Side-chain changes in a minibinder against a MIP18 family-like protein

The target was a MIP18 family-like domain-containing protein from Pseudomonadota.

Target sequence: MHAPLPEGEEITARAGEPLPEGTEVAGREAAIAALRTVHDPEIPVNIYDLGLIYDLEIHSDGSARVDMSLTAPACPVAGEIPYWVADALSRVEGIGEVVVNLIWDPPWTMDRMSDDAKLALGIE

Starting minibinder: SNLSPAELEALRMKVMIVASQKKLIGIYIANTPLSKKERKREERKLDRKKKELAALMAELAAQ

A model of the two together, with the target as the first chain:
């Protein structure tokens, strides 16, 4: 369990090991599927459909970098999410080392939610 | 309880959805520069959602 985050503090979560040479690098869709297994602890929507993933990059060596945010900066329970994301991606076949950066600019708004997520929560 | 297992699960799901809607309105108010009129409108929406949630939680607790 990691300490609660101070408001606006950026963190970096890391997981995984270098992908062995010769291993086929994962496609973007496999990474997105893994991200959809990670859920916000308070909103019953996976973090990808919630729009928390600002950038996802998978490099030719199998390393992955994610820039993401949280729905509110002062929620201490949500501070675990970047570590969950790093762990989930590191378990994808064809992904090796994972770096997840928690950023606060731009702040998350509900406009980032997918149409499916908005429909599930009854939001227009 | 007066509800079938399926009805009880639907009630639990509705509690979760309404609680999420309440939270999202709160985040919007906190993160959005609103005029005095707009803020009052949003705060009334929040109050209505709080009452809806309280009623659903009371219904669930009676089971």
């Amino acid at each position: 369990m990691h300490a609660p985050l101070p408001e606006g503090e950026e963190i970096t979560a890391r997981a995984g090991e270098p992908l062995p040479e010769g291993t086929e690098v994962a496609g973007r869709e496999a990474a997105i599927a893994a991200l959809r297994t990670v859920h916000d602890p308070e909103i019953p929507v996976n973090i990808y459909d919630l729009g928390l993933i600002y950038d996802l990059e998978i490099h030719s060596d199998g390393s992955a970098r994610v820039d993401m945010s949280l729905t509110a900066p002062a929620c201490p329970v949500a501070g675990e999410i970047p570590y969950w994301v790093a762990d989930a991606l590191s378990r994808v076949e064809g992904i090796g080392e994972v770096v997840v950066n928690l950023i606060w600019d731009p702040p998350w708004t509900m406009d980032r939610m997918s149409d499916d997520a908005k429909l599930a929560l009854g939001i227009e | 309880s007066n509800l079938s297992p399926a009805e009880l699960e639907a009630l639990r799901m509705k509690v979760m959805i309404v609680a999420s809607q309440k939270k999202l309105i709160g985040i919007y108010i906190a993160n959005t520069p609103l005029s005095k009129k707009e803020r009052k409108r949003e705060e009334r929406k929040l109050d209505r959602k709080k009452k809806e949630l309280a009623a659903l939680m009371a219904e669930l607790a009676a089971q």

All structures and binding outcomes here were computed, not measured.

Trial 1. Together, S20F and I27T made the binder less sticky toward the target in the prediction. On the binder's first helix, Ser20 had grazed the target's Glu42, Ile43, Pro44 and Leu121, while Ile27 had rested against Thr71 and Trp108. The variant had no reliable pose. The ring may have been too bulky, or threonine too small and polar, but the pairing left that open.

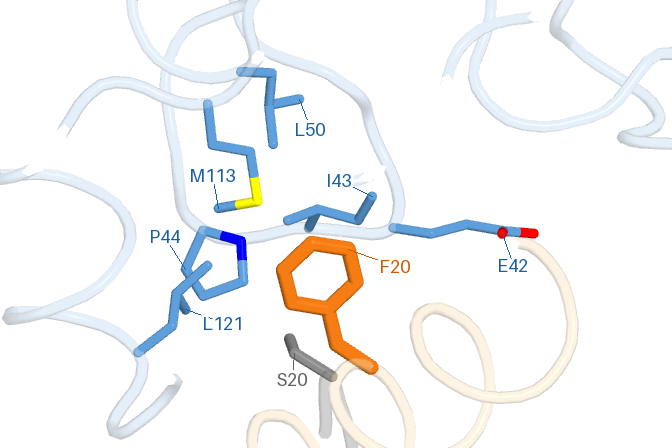
S20F near the target's Glu42, Ile43, Pro44 and Leu121, with the old side chain gray, the new one orange and target residues blue. Each close-up shows one of several predicted models, with close polar atoms joined by dashes; the text counts only contacts that most of the models share.

Trial 2. In terms of predicted binding, I17M with S20E was neither a gain nor a loss relative to the running best. The binder, however, sat differently. Position 17 left the target's Leu121 for Ala72, Pro73, Trp104 and Pro107. The new Glu20 lay against the target's Trp108, Thr109 and Met110, hydrogen-bonding to the Met110 backbone. So the tie said little about either side chain in the original pose, and the starting design stayed.

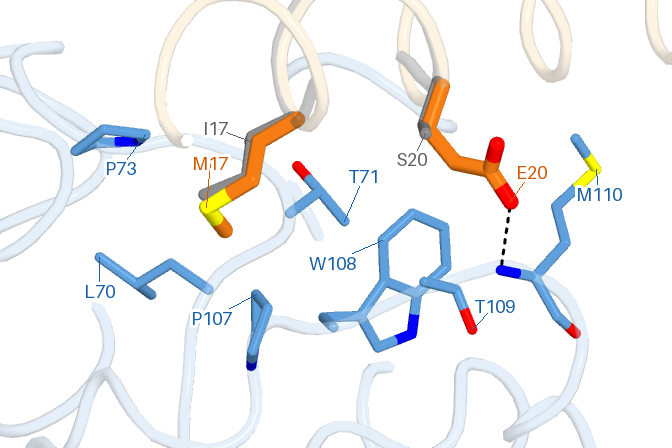
I17M and S20E near the target's Pro73, Pro107, Trp108 and Met110, with the old binder laid onto the new pose.

Trial 3. Introduced into the binder, S20Q and Q21Y severely compromised the predicted affinity. The binder's Gln21 had hydrogen-bonded to the backbone of the target's Leu121. Tyrosine could hardly have put a donor in the same place, and glutamine added polar bulk at position 20. Either might explain why no convincing complex emerged.

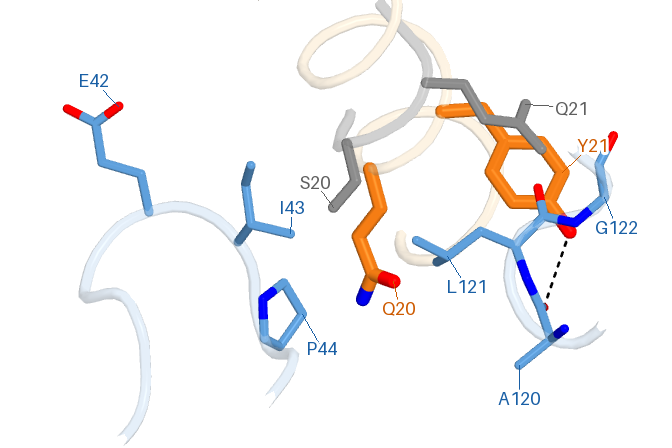
Q21Y and S20Q beside the target's Glu42 to Pro44 and Ala120 to Gly122.

Trial 4. Next came I17G with N31D, and the prediction was sharply reduced binding, with no dependable pose. Glycine removed the side chain that had leaned on the target's Leu121, and it tends to loosen helices. Aspartate put a charge where the binder's Asn31 had brushed the target's Thr71 and Trp108. The two effects could not be separated.

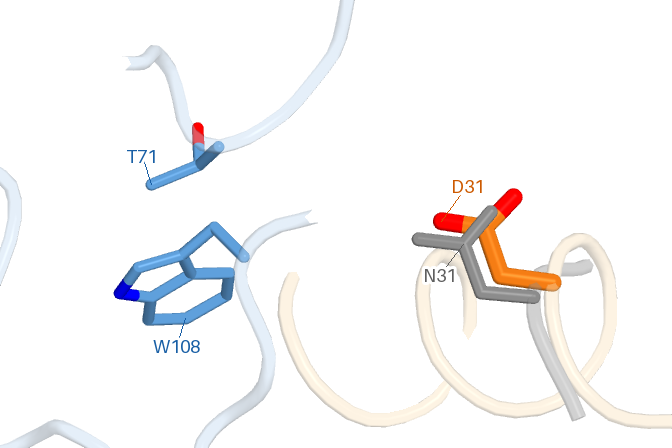
N31D near the target's Thr71 and Trp108.

Trial 5. The sequence containing L24E bound the target far more loosely in the model. The binder's Leu24 had packed against the target's Trp108, and with glutamate the placement became uncertain. This change came alone, so it pointed directly at position 24. A carboxylate is costly to strip of water, and this nonpolar patch probably offered little in return.

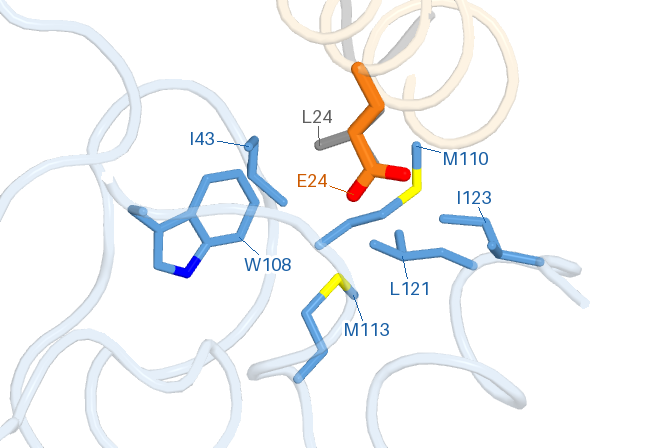
L24E near the target's Ile43, Trp108, Met110 and Met113, with the variant laid onto the earlier pose.

Trial 6. I17R and Q21M left the binder much less sticky by prediction, and without a trustworthy pose. Both original residues had engaged the target's Leu121, Ile17 by packing and Gln21 through a backbone hydrogen bond. Arginine brought charge to the greasy contact, while methionine could not donate the bond.

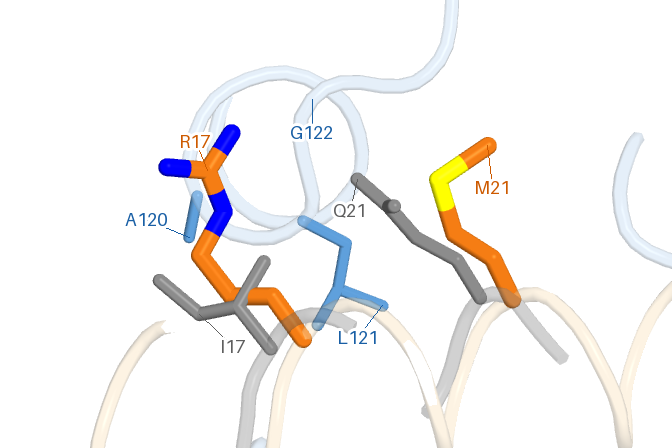
Q21M and I17R near the target's Ala120, Leu121 and Gly122.

Trial 7. For computed binding, I17R with Q21L was a long step backward from the running best. Again the contacts with the target's Leu121 gave way to an unresolved pose. Leucine, like methionine, lacks glutamine's amide, but because both variants carried Arg17, the loss could not be pinned on position 21.

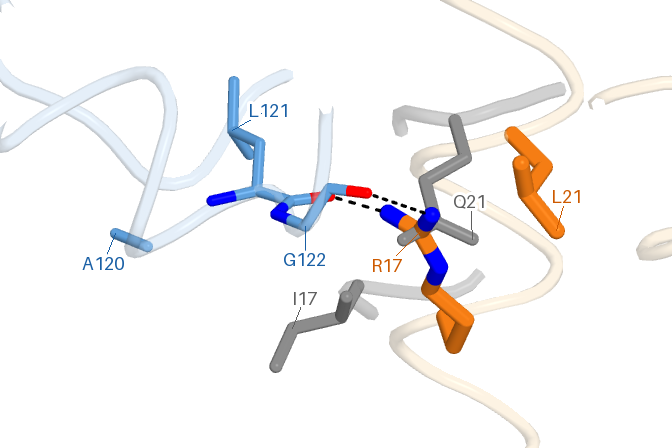
I17R and Q21L beside the target's Ala120, Leu121 and Gly122.

Trial 8. With L46A in the binder, the expected affinity was essentially conserved. Position 46 lay on the second helix and made no lasting contact with the target as either leucine or alanine, which probably explained the tolerance. The change was not kept.

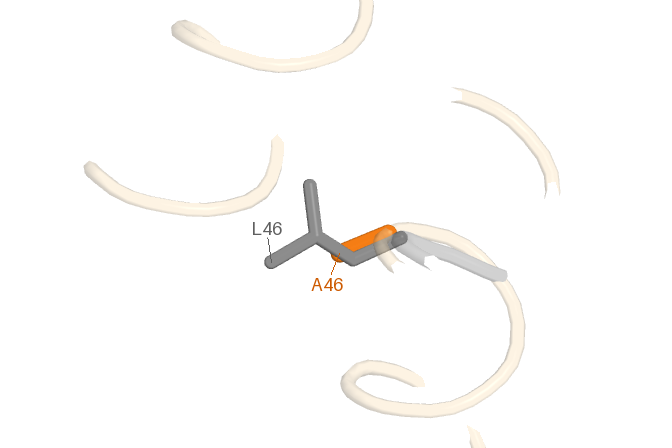
L46A, with no target residue close enough to be drawn.

Trial 9. M16R and K23R were tried together, and the predicted call was little effect on binding. Arg23 preserved the salt bridge that Lys23 had made with the target's Glu42, though not the packing. Arg16 only skimmed the target's Pro44, where Met16 had packed, and the binder's Gln21 gained packing against Leu121. Either positive residue seemed able to serve at position 23. The running best stayed unchanged.

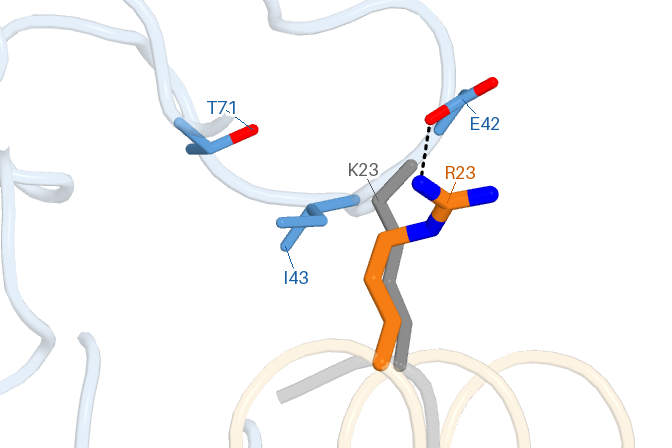
K23R near the target's Glu42, Ile43 and Thr71.

Trial 10. The sequence carrying S20N and Q21W was modelled as binding much more loosely, with no settled pose. Tryptophan replaced the slim, flexible glutamine that had reached the backbone of the target's Leu121, and asparagine kept position 20 polar. Crowding at position 21 was plausible, though neither change was isolated.

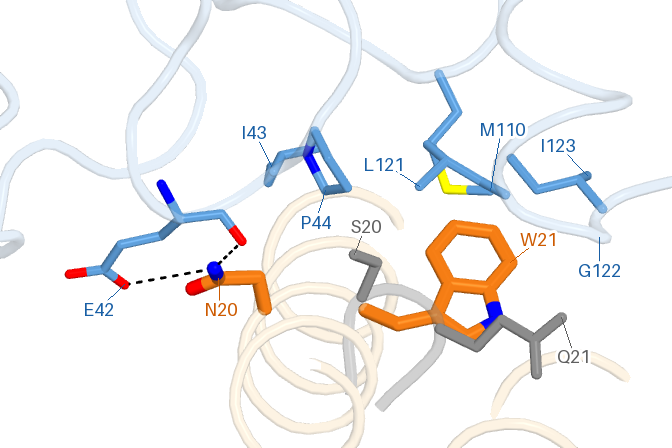
Q21W and S20N near the target's Glu42, Ile43, Pro44, Leu121 and Gly122.

Trial 11. K36E rendered the binder about as sticky as before, according to the prediction. This reversed a charge on the second helix, but neither lysine nor glutamate held a steady contact with the target there. The starting design remained the running best.

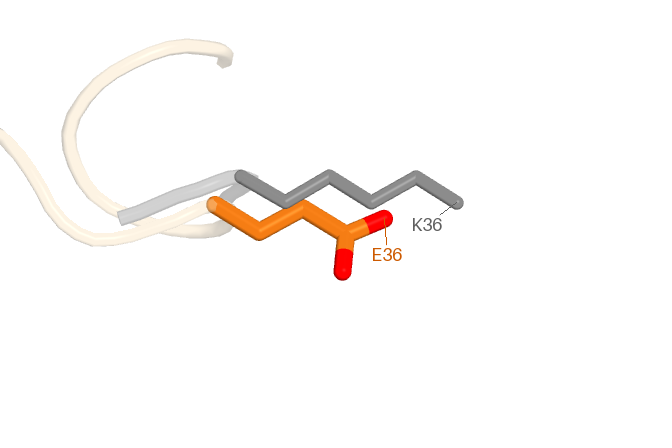
K36E, with no target residue near enough to be shown.

Trial 12. In predicted binding, S20I was an improvement over the running best. Where serine had hardly reached the target, isoleucine packed against Pro44 and Leu121, presumably filling a nonpolar gap. Elsewhere, the binder's Tyr28 gained packing on the target's Thr109, while Met16 lost its packing on Pro44 and Ile27 its packing on Thr71. This design became the running best.

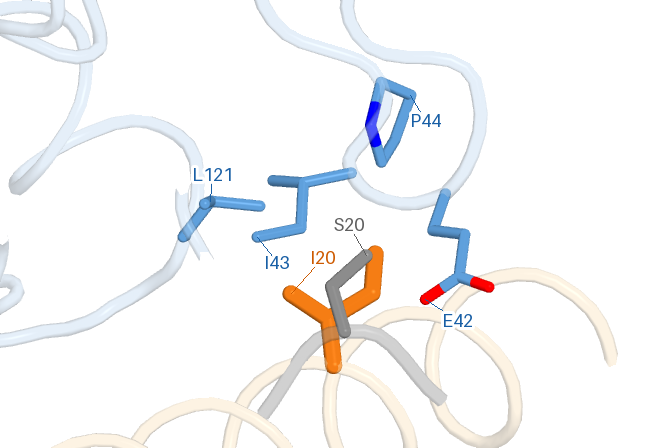
S20I among the target's Glu42, Ile43, Pro44 and Leu121.

Trial 13. Introducing Q21G and N31H gave a badly compromised computed affinity and no credible pose. In the new running best, Gln21 had hydrogen-bonded to the backbone of the target's Leu121 and Gly122. Asn31 had packed on the target's Pro107 and bonded to the Trp108 backbone. Glycine removed one anchoring side chain outright, and histidine may have fitted the other site poorly.

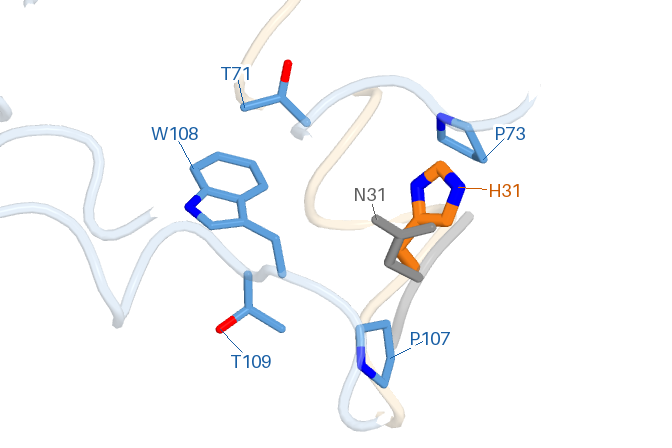
N31H near the target's Thr71, Pro73, Pro107, Trp108 and Thr109.

Trial 14. Then came K22Y with T32N, for which the call was greatly reduced predicted binding. The binder's Lys22 had made no steady target contact, and Thr32, in the loop after the first helix, had only brushed the target's Thr109. Yet the variant could not be placed reliably. The contacts did not explain this.

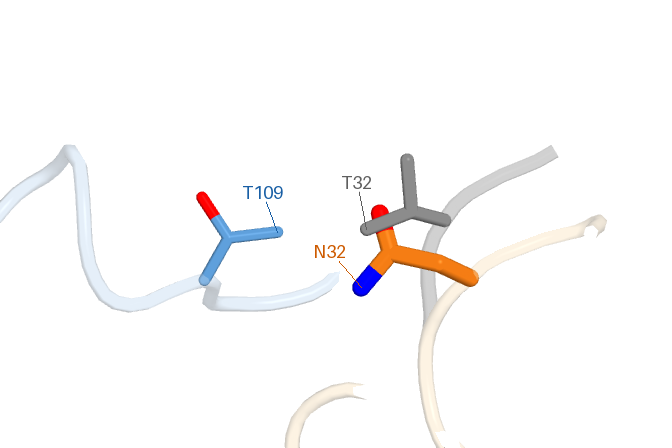
T32N beside the target's Thr109.

Trial 15. The sequence containing I20K was predicted to bind far more loosely. Ile20 had nestled against the target's Pro44 and Leu121, whereas lysine yielded no clear pose. Although the target's Glu42 lay nearby, this position seemed to reward compact nonpolar packing over a long, positively charged side chain.

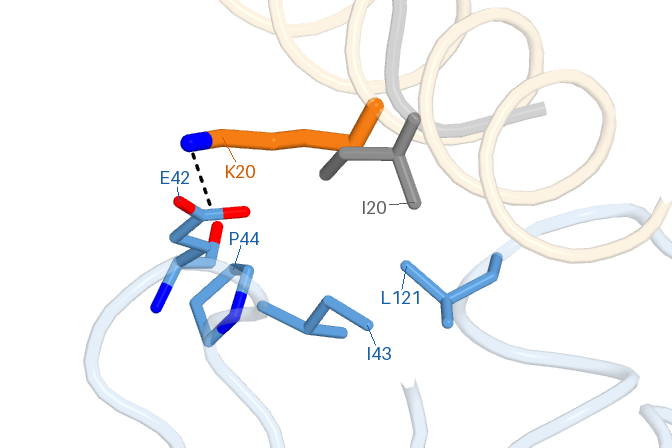
I20K near the target's Glu42, Ile43, Pro44 and Leu121.

Trial 16. L24A made the modelled binder far less sticky and left its pose in doubt. In the running best, Leu24 had packed against the target's Trp108, Met110 and Ile123. Alanine is nonpolar and suits a helix, so the likely problem was lost bulk. Taken with L24E, this suggested that the site needed a side chain both greasy and large.

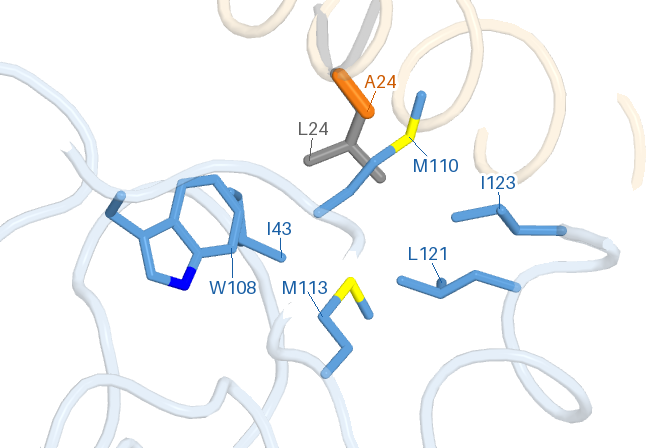
L24A near the target's Trp108, Met110 and Ile123, with the variant laid onto the earlier pose.

Trial 17. As far as predicted binding went, I17P with K23G was a major step backward, with no firm pose. It gave up the side chains that had packed on the target's Leu121 and formed the salt bridge with Glu42. Proline and glycine also both destabilize helices, so the binder's main contact helix may itself have suffered.

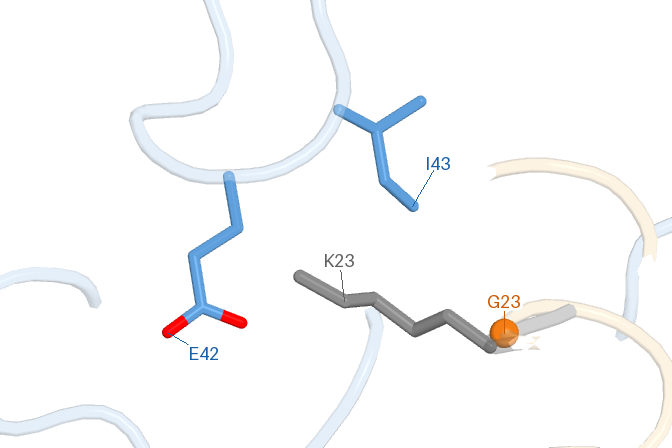
K23G near the target's Glu42 and Ile43, with the variant laid onto the earlier pose.

Trial 18. Introduced together, K50E and A54D improved the predicted affinity. Both sat on the binder's second helix and had no steady target contact before or after, so contacts did not account for the gain. An effect on the binder's own fold or overall charge was possible but untested. Both changes joined Ile20 in the running best.

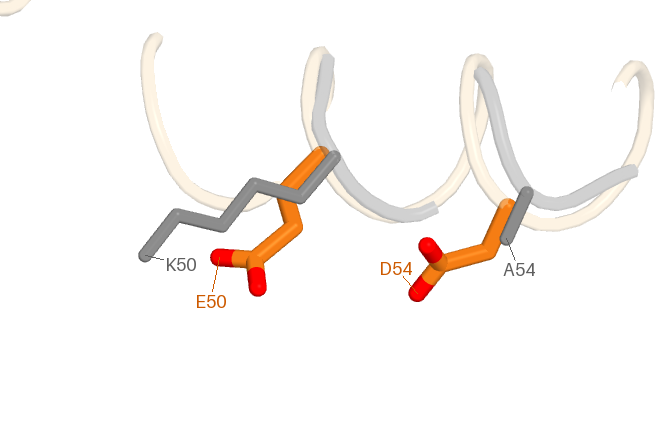
K50E and A54D, with no target residue close enough to be drawn.

Trial 19. M13I and L24F were examined together, and the prediction was enhanced binding. Position 13 stayed clear of the target. Phe24 kept leucine's contacts with the target's Trp108, Met110 and Ile123 and also reached Ile43, Leu50 and Met113. The binder's Ile20 gained packing on Ile43, while Met16 regained Pro44 and Ile27 regained Thr71. A fuller hydrophobic pocket was the likeliest explanation, although no variant separated L24F from M13I. Both were kept.

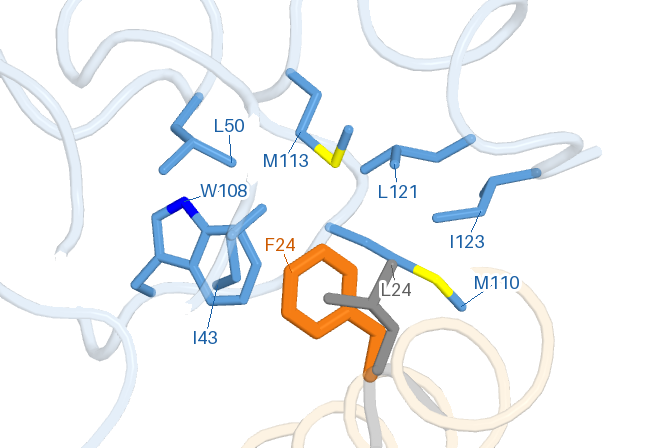
L24F among the target's Ile43, Leu50, Trp108, Met110, Met113 and Ile123.

That design was the best overall. It carried M13I, S20I, L24F, K50E and A54D, had a confidently modelled interface, and was predicted to bind far better than the start.

Final minibinder: SNLSPAELEALRIKVMIVAIQKKFIGIYIANTPLSKKERKREERKLDRKEKELDALMAELAAQ

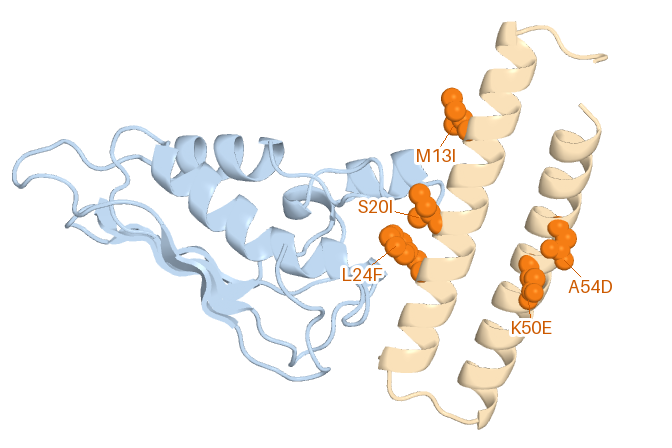
The final complex, with the target pale blue, the binder pale orange and the side chains that differ from the start as orange spheres.

So what did this target want? The predictions favored a single helix with a hydrophobic center. Binder position 24 needed a large nonpolar side chain, phenylalanine in the best design, for the pocket around the target's Ile43, Trp108 and Met110. Position 20 did best with isoleucine, finally lodged against the target's Ile43 and Leu121. Around them, the binder's Met16, Ile17, Ile27 and Tyr28 packed on the target's Pro44, Leu121, Trp108 and Met110, respectively.

The favored designs also held polar anchors: Gln21 to the backbone of the target's Leu121 and Gly122, Asn31 to the Trp108 backbone, and a positive residue at position 23 to Glu42. Every replacement of Gln21 or Asn31 fared much worse, though always alongside another change. The predictions argued against glutamate or alanine at position 24, lysine at position 20 and, less directly, arginine at position 17 and glycine or proline in the contact helix. The second helix made no steady contact at the positions tried and tolerated change, with the acidic pair at 50 and 54 favored for reasons that remained unclear.